# Editing a Minibinder Against a Myxococcota Four-Helix Bundle Protein

A glycine in the middle of a helix leaves a shallow hollow where a side chain would otherwise stand. One such glycine marked the binding site on this target, a four-helix bundle protein from Myxococcota, of which the sequence may represent a single domain. The binder had 63 residues, arranged as two helices joined by a loop.

Target sequence: MGSAKPGRDARRSPKELAMHLHILDDIVETVGTIHRLCRIISRQDPDLSRQMKRAVNSVGLNAGEGLSARGGNRTVRIESAMASGREVILGLRIAGAAGYLDAERVARQVDSLDRIVATLYKLAYRPA

Starting binder: MKKTRKEEIEEAAEQIAERAKRFERTAKEFADDDDDDTKRFRSLLIRLIAFLKNSEEALRKLL

A model of the two together, with the target as the first chain:
Amino acid sequence: MGSAKPGRDARRSPKELAMHLHILDDIVETVGTIHRLCRIISRQDPDLSRQMKRAVNSVGLNAGEGLSARGGNRTVRIESAMASGREVILGLRIAGAAGYLDAERVARQVDSLDRIVATLYKLAYRPA
Amino acid sequence: MKKTRKEEIEEAAEQIAERAKRFERTAKEFADDDDDDTKRFRSLLIRLIAFLKNSEEALRKLL
Repeated sequence: MGSAKPGRDARRSPKELAMHLHILDDIVETVGTIHRLCRIISRQDPDLSRQMKRAVNSVGLNAGEGLSARGGNRTVRIESAMASGREVILGLRIAGAAGYLDAERVARQVDSLDRIVATLYKLAYRPA
Repeated sequence: MKKTRKEEIEEAAEQIAERAKRFERTAKEFADDDDDDTKRFRSLLIRLIAFLKNSEEALRKLL
């Protein structure tokens, strides 16, 4: 029993798999929403739109890979996803300040990304 | 009443299948966007769909 763990368990129970699927679903929904908003942003600021799409794709990629990984590689991938999430938040705030998106839409998606980052933090730093 | 392990596996497999359907719909929504970053998002979705379908099959073999 004591030989296996400073990291995550090698395989997940169906219940743990279901929990990881819930965060992945939230991430994909948010990535899709950011891409939809970037269609709007791109009409006025195509560079910001590209930067935000790239950042939010990195959230999805790194979180998806991190949730299937073990040990230190899991943590590094999830930390990268969190950093990319904060980059998307900055992009949303810039878009709001520039008038490309209204303040309520910005606040909604910042809240969504904050929740995703908080969940990823718990998954990165809690023992399994 | 607590769920049995068989019931948990069946529910997980069904939830996985449902998510794969949602990701397929999202991939269709972005099918006509041709910029590189949207293509990368679609590629991510395709990989996740394949992973989900393989996971569903593996879970159902436990039944």

That glycine was target G32, and binder F30 and F41 lay against it. Hydrophobic contacts continued across target V28, L24 and L21, while acidic binder residues paired with target R36, R39 and K53.

All structures here were computed, and every effect on binding came from calculation rather than experiment. Each variant was built from, and compared with, the best design up to that point, called the current lead. Edits always refer to the binder and came in pairs, so their individual effects could only be inferred.

## R40K and R47K

In the binder's second helix, R40 grazed target N57 and R47 grazed target L61. With lysine at both positions, the binder was predicted to be about on par with the current lead, which stayed in place. K40 still brushed N57, and K47 made no steady contact. These peripheral positions kept their positive charge and probably had little to lose.

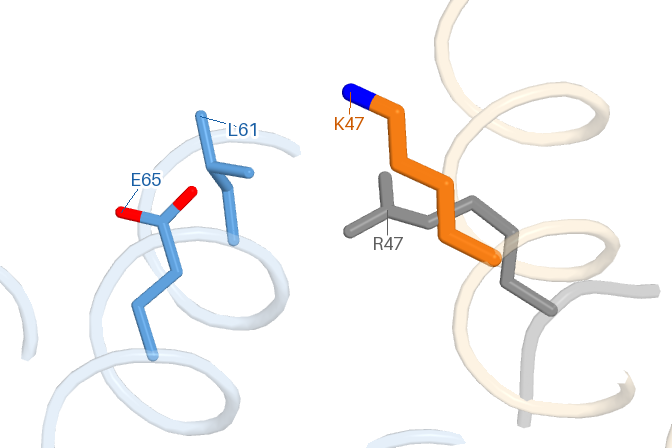
R47K near target L61 and E65, with the old side chain in gray, the new one in orange and target residues in blue. Each close-up shows one of several predicted models, with close polar atoms joined by dashes; the text goes by what most predictions agree on, which may be fewer bonds.

## F30S and F41Y

Binder F30, in the first helix, covered target G32, H35, R36 and R39, while F41, in the second, met V31, G32 and H35. With these edits, predicted affinity worsened greatly, and the pair was dropped. No binding arrangement could be modelled with confidence. Serine may have left the glycine hollow uncovered, or the tyrosine hydroxyl may have been unwelcome in a snug, nonpolar space.

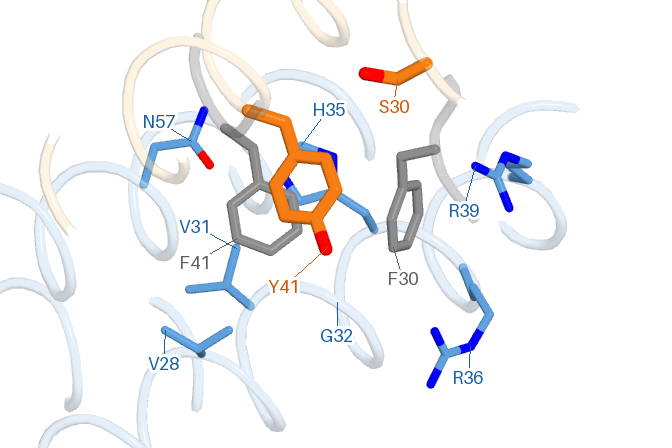
F30S and F41Y around target V31, G32 and H35.

## A12V and Q15L

Early in the binder's first helix, A12 only just reached target P14, and Q15 only just reached A18. The edited design was a stronger predicted binder and became the current lead. V12 now rested against target P14 and L15 against L21, while binder L59 gained contact with target L17. Modest hydrophobic side chains seemed to fill out a loosely fitted, nonpolar stretch of the interface.

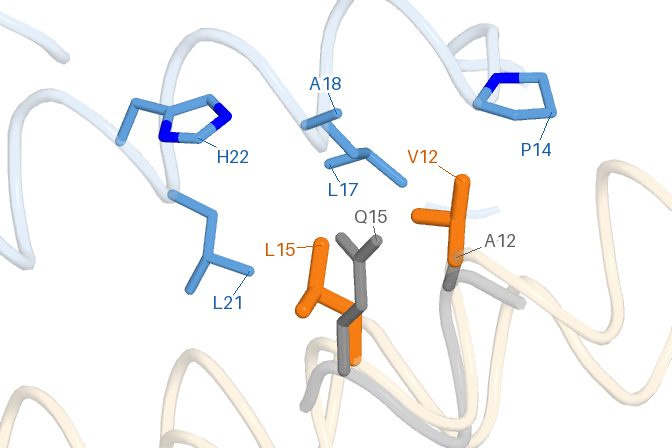
A12V and Q15L facing target P14, A18 and L21.

## L15Y and D37Q

Binder L15 contacted target L21. D37, at the start of the second helix, leaned on target K53 and had a backbone hydrogen bond to N57. The calculation marked this variant as probably a worse binder, and it was set aside. Yet Y15 added a hydrogen bond to target H22, and Q37 added one to N57 and reached R54. The contacts did not explain the decline.

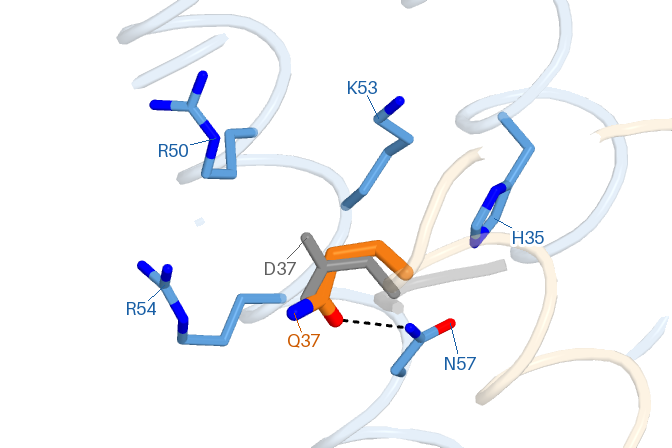
D37Q beside target K53, R54 and N57.

## L15W and D35Q

These edits replaced the binder leucine on target L21 and the loop aspartate that formed a salt bridge with target K53. The variant was predicted to lose much affinity and was not kept. W15 spread across target L21, H22 and D25, Q35 offered K53 only a neutral hydrogen bond, and binder F30 lost touch with target R36. The missing charge pair, the bulky indole or both could have been responsible.

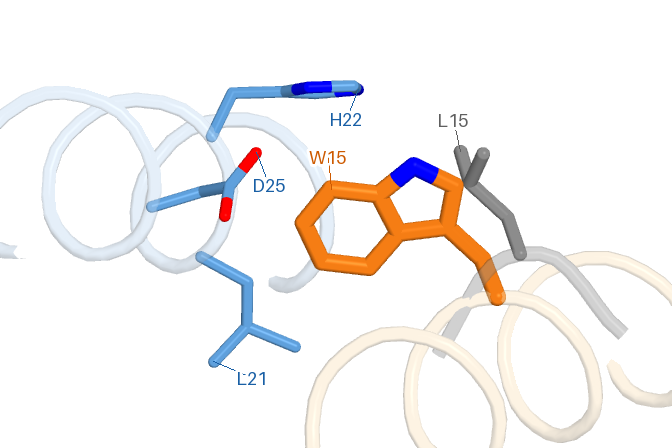
L15W over target L21, H22 and D25.

## F41Y and L45F

Binder F41 sat against target V31, G32 and H35, and L45, one turn along, against V28. The mutant was expected to bind far less avidly than the current lead and was discarded. The model found no reliable placement for it. Both edits enlarged central side chains, which suggested crowding. F41Y had again appeared in a severe decline, though never alone.

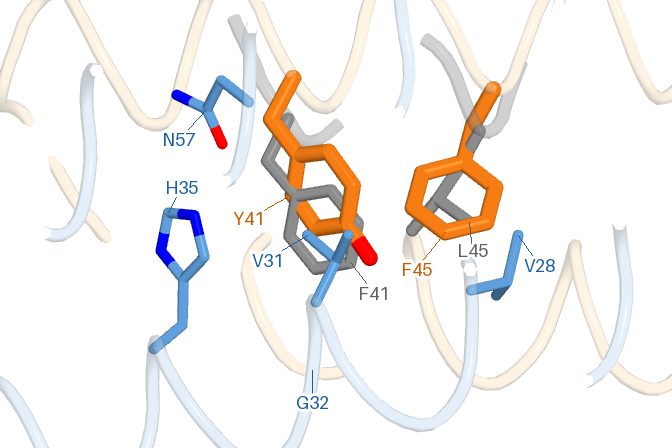
F41Y and L45F near target V28, V31, G32 and H35.

## V12H and E29D

In the binder's first helix, V12 touched target P14, and E29 formed a salt bridge with target R36. These edits gave a poorer predicted binder, so the current lead stood. H12 reached target P14 and L17, and D29 kept the bridge while adding a backbone hydrogen bond to R39. Binder L15 lost target L21, however, perhaps because the larger, more polar histidine disturbed the neighboring hydrophobic fit.

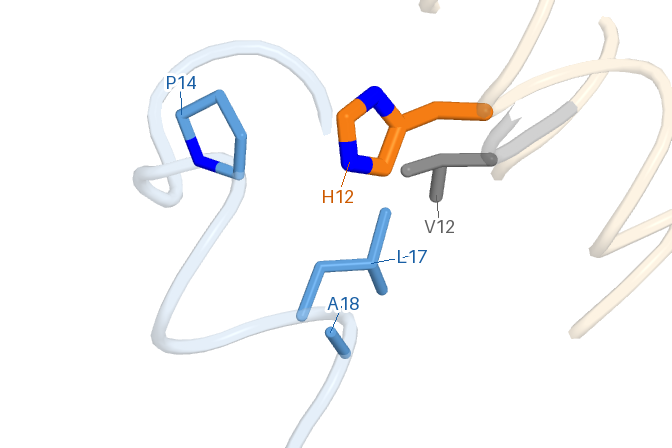
V12H beside target P14, L17 and A18.

## T38A and S55L

In the binder's second helix, T38 skimmed target H35 and K53, and S55 skimmed L17. Computed affinity improved, and the variant became the current lead. L55 settled against target D9 and A38 still brushed H35, although binder F30 gave up target R36 and R39. Leucine plausibly extended the buried surface toward the target's N terminus, and both new residues favor helices more than those they replaced.

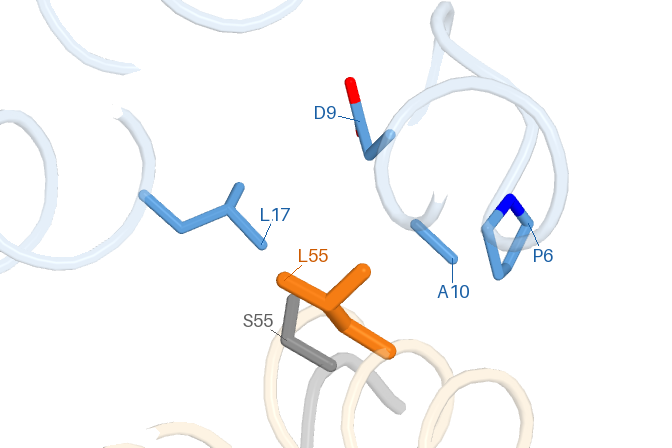
S55L near target P6, D9, A10 and L17.

## F30L and L45R

Binder F30 now lay on target G32 and H35, and L45 on V28. The edited design was a far weaker predicted binder than the current lead and was rejected. Its position on the target was uncertain. Burying an arginine against valine would probably be costly, and leucine may have covered the glycine less well than a flat ring.

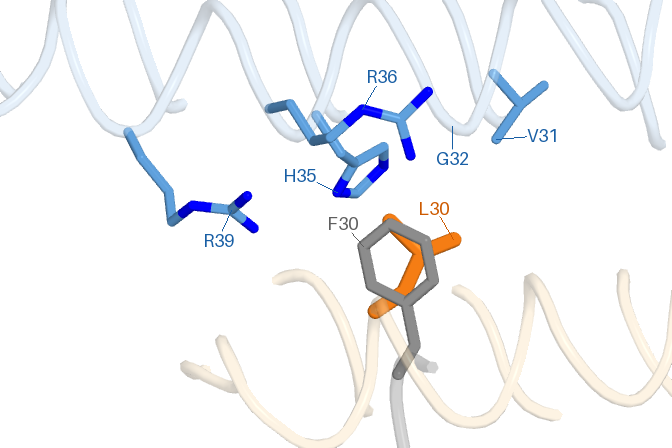
F30L near target G32, H35 and R36.

## D37E and L48R

Binder D37 adjoined target K53 and N57, while L48, midway along the second helix, contacted target M1 and L24. The model rated this pair as probably much worse for binding, and it was dropped. The binder docked differently, with E37 against target S58 and L61, and R48 still by L24 but hydrogen bonded to the backbone of G64. A charge in this hydrophobic seat may have forced the rearrangement.

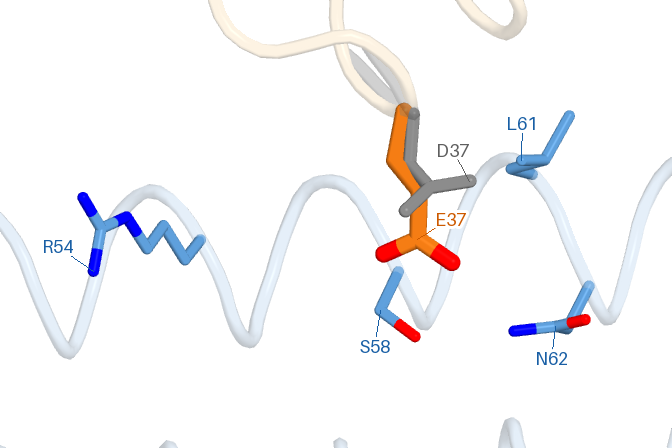
D37E near target R54, S58 and L61, with the old binder laid onto the new pose.

## E8F and L44K

Near the binder's N terminus, E8 rested on target P14, and in the second helix L44 covered target G60 and L61. The variant was predicted to lose a great deal of affinity and was not carried forward. In a different docking arrangement, F8 had no stable partner, while K44 touched target L61 and paired with E65. The new salt bridge apparently could not make up for the loss of the original fit.

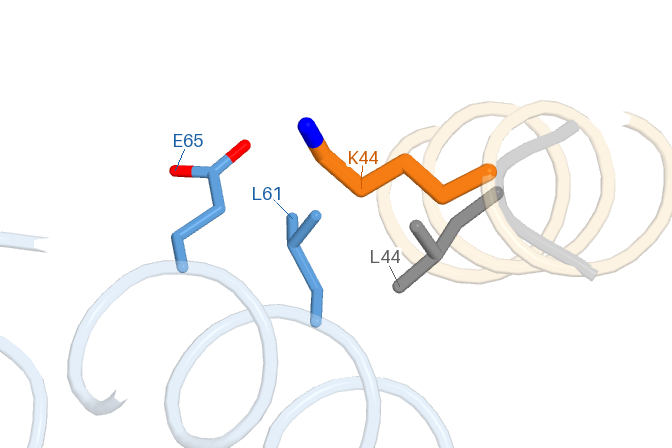
L44K with target L61 and E65, the old binder laid onto the new pose.

## I16A and D37G

Binder I16 pressed on target L21, and D37 met target K53 and N57. The mutant was expected to bind about as avidly as the current lead, which was retained. A16 scarcely reached L21, and G37 kept only the backbone hydrogen bond to N57. Binder L15 and R19 engaged target H22, while binder L48 and L59 lost target M1 and L17, respectively. Neither original side chain appeared essential.

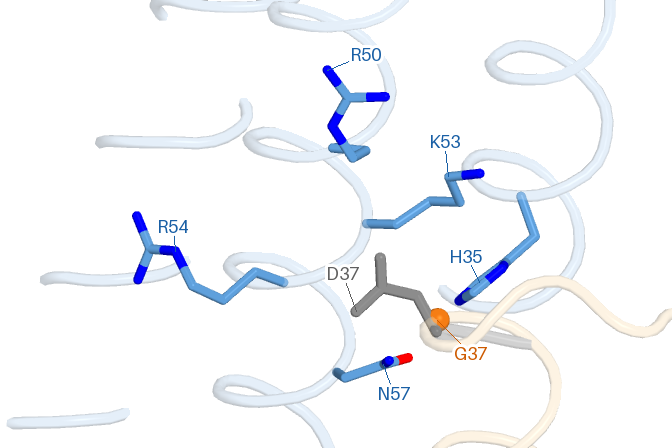
D37G near target K53 and N57.

## R19L and D37N

R19, in the binder's first helix, formed a salt bridge with target D25, and D37 lay by target K53 and N57. Together the edits made a poorer predicted binder and were set aside. L19 touched target L21 and D25, and N37 touched N57 and L61 without the backbone bond. The binder shifted, gaining contacts with target V28, G32 and R36 but losing some with P14, L17 and L21. Loosening at that end may have caused the decline.

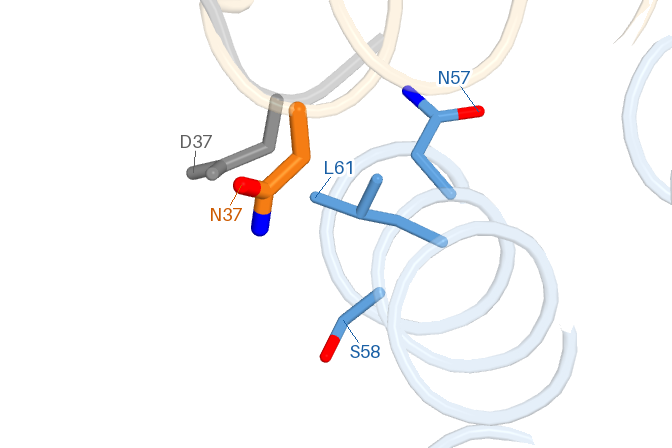
D37N near target N57, S58 and L61, with the old binder laid onto the new pose.

## D37G and L44I

These edits altered binder D37, beside target K53 and N57, and L44, over target G60 and L61. Predicted affinity was roughly maintained, and the current lead was unchanged. G37 again preserved the backbone bond to N57, I44 contacted N57 and L61, and binder F51 gained target S68. Isoleucine, uncharged and the same size as leucine, seemed an adequate substitute.

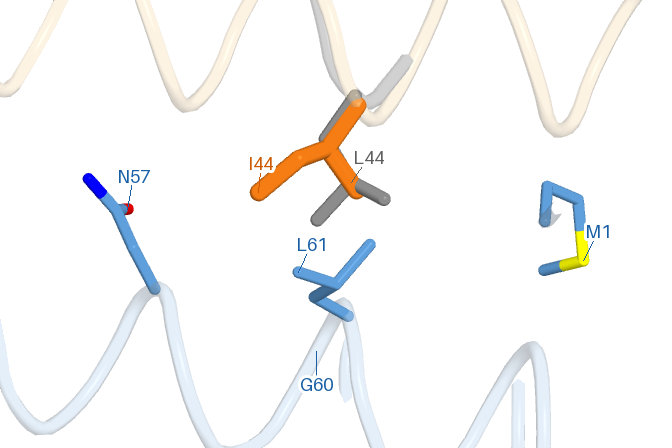
L44I among target N57, G60 and L61.

## E8Y and E29R

Binder E8 touched target P14, and E29 paired with target R36. The resulting design was a much weaker predicted binder and was discarded. Y8 stayed on P14, but R29 brought a positive charge close to R36. Binder L15 also lost target A18, and L48 lost target M1 and L24. Repulsion in place of attraction was the likeliest cause, although an aromatic residue at position 8 had accompanied a large decline before.

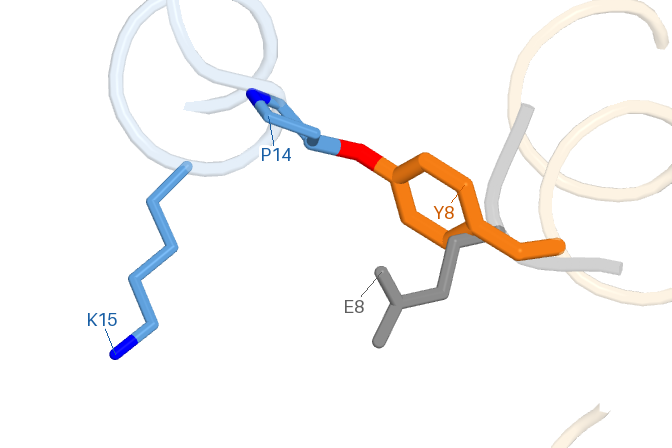
E8Y beside target P14 and K15.

## D33N and F51D

D33, in the binder's loop, formed a salt bridge with target R39. F51, in the second helix, made only glancing contact with target M1, G2, D9 and S68. By calculation this was probably a neutral change, and it was not adopted. N33 hardly met R39, while D51 bridged to target R70. One charge pair may have offset the other, or both may have mattered little.

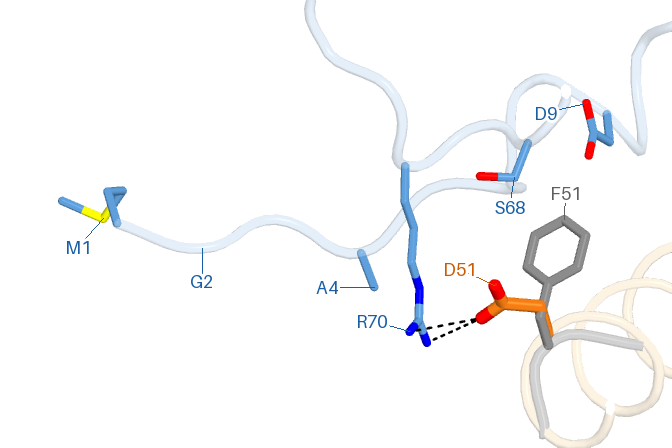
F51D near target D9, S68 and R70.

## R5L and R40E

Binder R5 grazed target R11 and P14, and R40 grazed N57. The variant was predicted to keep about the affinity of the current lead, which stayed. L5 rested on target P14, and E40 lay against N57 and L61, hydrogen bonding to N57. These additions lay at the rim of the site, where competition from water may have limited their value.

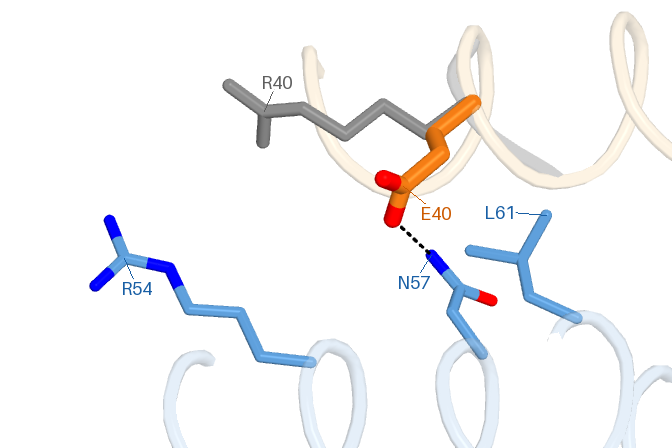
R40E beside target R54, N57 and L61.

## R19Y and F51Y

Binder R19 was paired with target D25, and F51 sat loosely near target M1, G2, D9 and S68. The mutant was expected to bind more avidly and became the current lead. Y19 lay across target L21, H22 and D25, hydrogen bonding to H22, while Y51 met S3, P6 and D9, hydrogen bonding to D9. Binder L15 also gained target H22, and N54 gained target P6. Tyrosine probably suited these mixed surfaces by combining a broad ring with a polar tip, and the salt bridge from position 19 appeared replaceable.

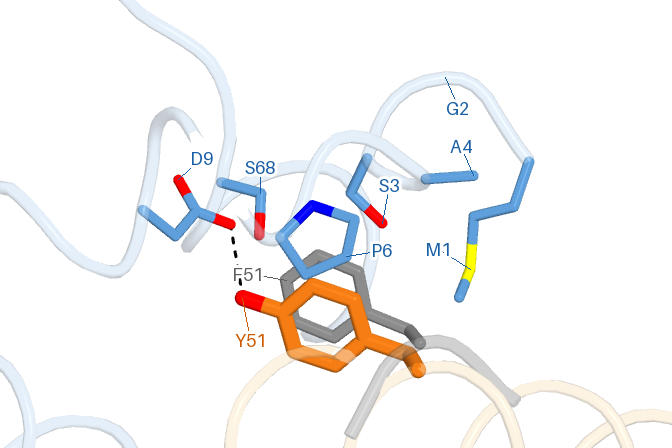
F51Y among target S3, P6 and D9.

## L44H and L48I

Binder L44 covered target G60 and L61, and L48 contacted target L24. With these edits, the binder was predicted to be about on par with the current lead, which was kept. H44 and I48 met the same target residues as the leucines had. Both positions seemed to tolerate side chains of similar bulk that carry little or no charge.

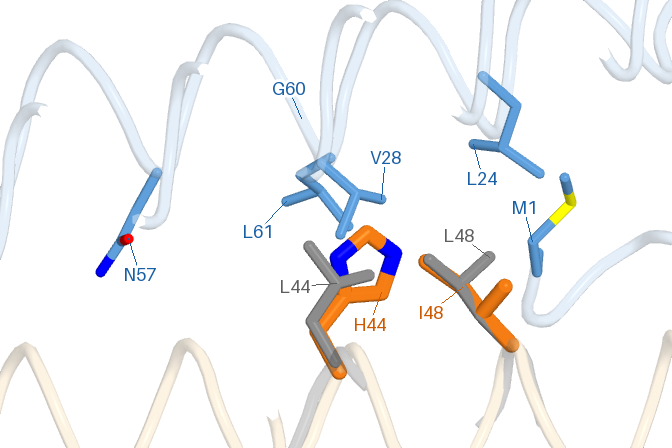
L44H and L48I facing target L24, G60 and L61.

## What the Target Wants From a Binder

The best design carried A12V, Q15L, R19Y, T38A, F51Y and S55L. It was predicted to bind far better than the starting binder, and its interface was modelled with confidence.

Final binder: MKKTRKEEIEEVAELIAEYAKRFERTAKEFADDDDDDAKRFRSLLIRLIAYLKNLEEALRKLL

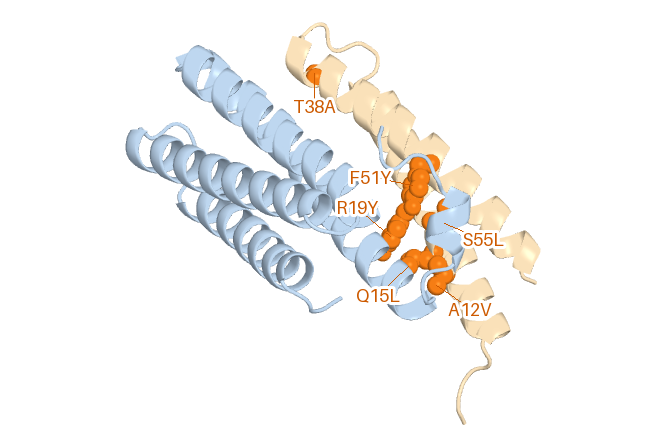
The final complex, with the target in pale blue, the binder in pale orange and side chains that differ from the start as orange spheres.

The predictions favored preserving the hydrophobic center: binder F30 and F41 over target G32 and H35, L45 on target V28, and uncharged, leucine-sized residues at 44 and 48 against target L61 and L24. Binder F23, also on target V28, was never varied. Every variant that edited position 30, 41 or 45, or put lysine or arginine at 44 or 48, fared far worse.

The predicted gains came from extending that center toward the target's N terminus. The calculations favored binder V12 and L15 along target P14 to H22, L55 against target P6, D9 and A10, and tyrosines at 19 and 51 that could hydrogen bond to target H22 and D9. Aromatic residues at binder positions 8, 12 and 15 appeared only in poorer variants.

At the loop end, the predictions favored keeping binder E29 and D35 opposite target R36 and K53, and avoiding a positive charge at 29. The backbone bond from position 37 to target N57 survived without a side chain, and positions 5, 16, 33, 40 and 47 tolerated the changes tried. Since no edit was tested alone, these preferences remained inferences, but added contacts were clearly not enough to raise predicted affinity, and the gains came with the central fit intact.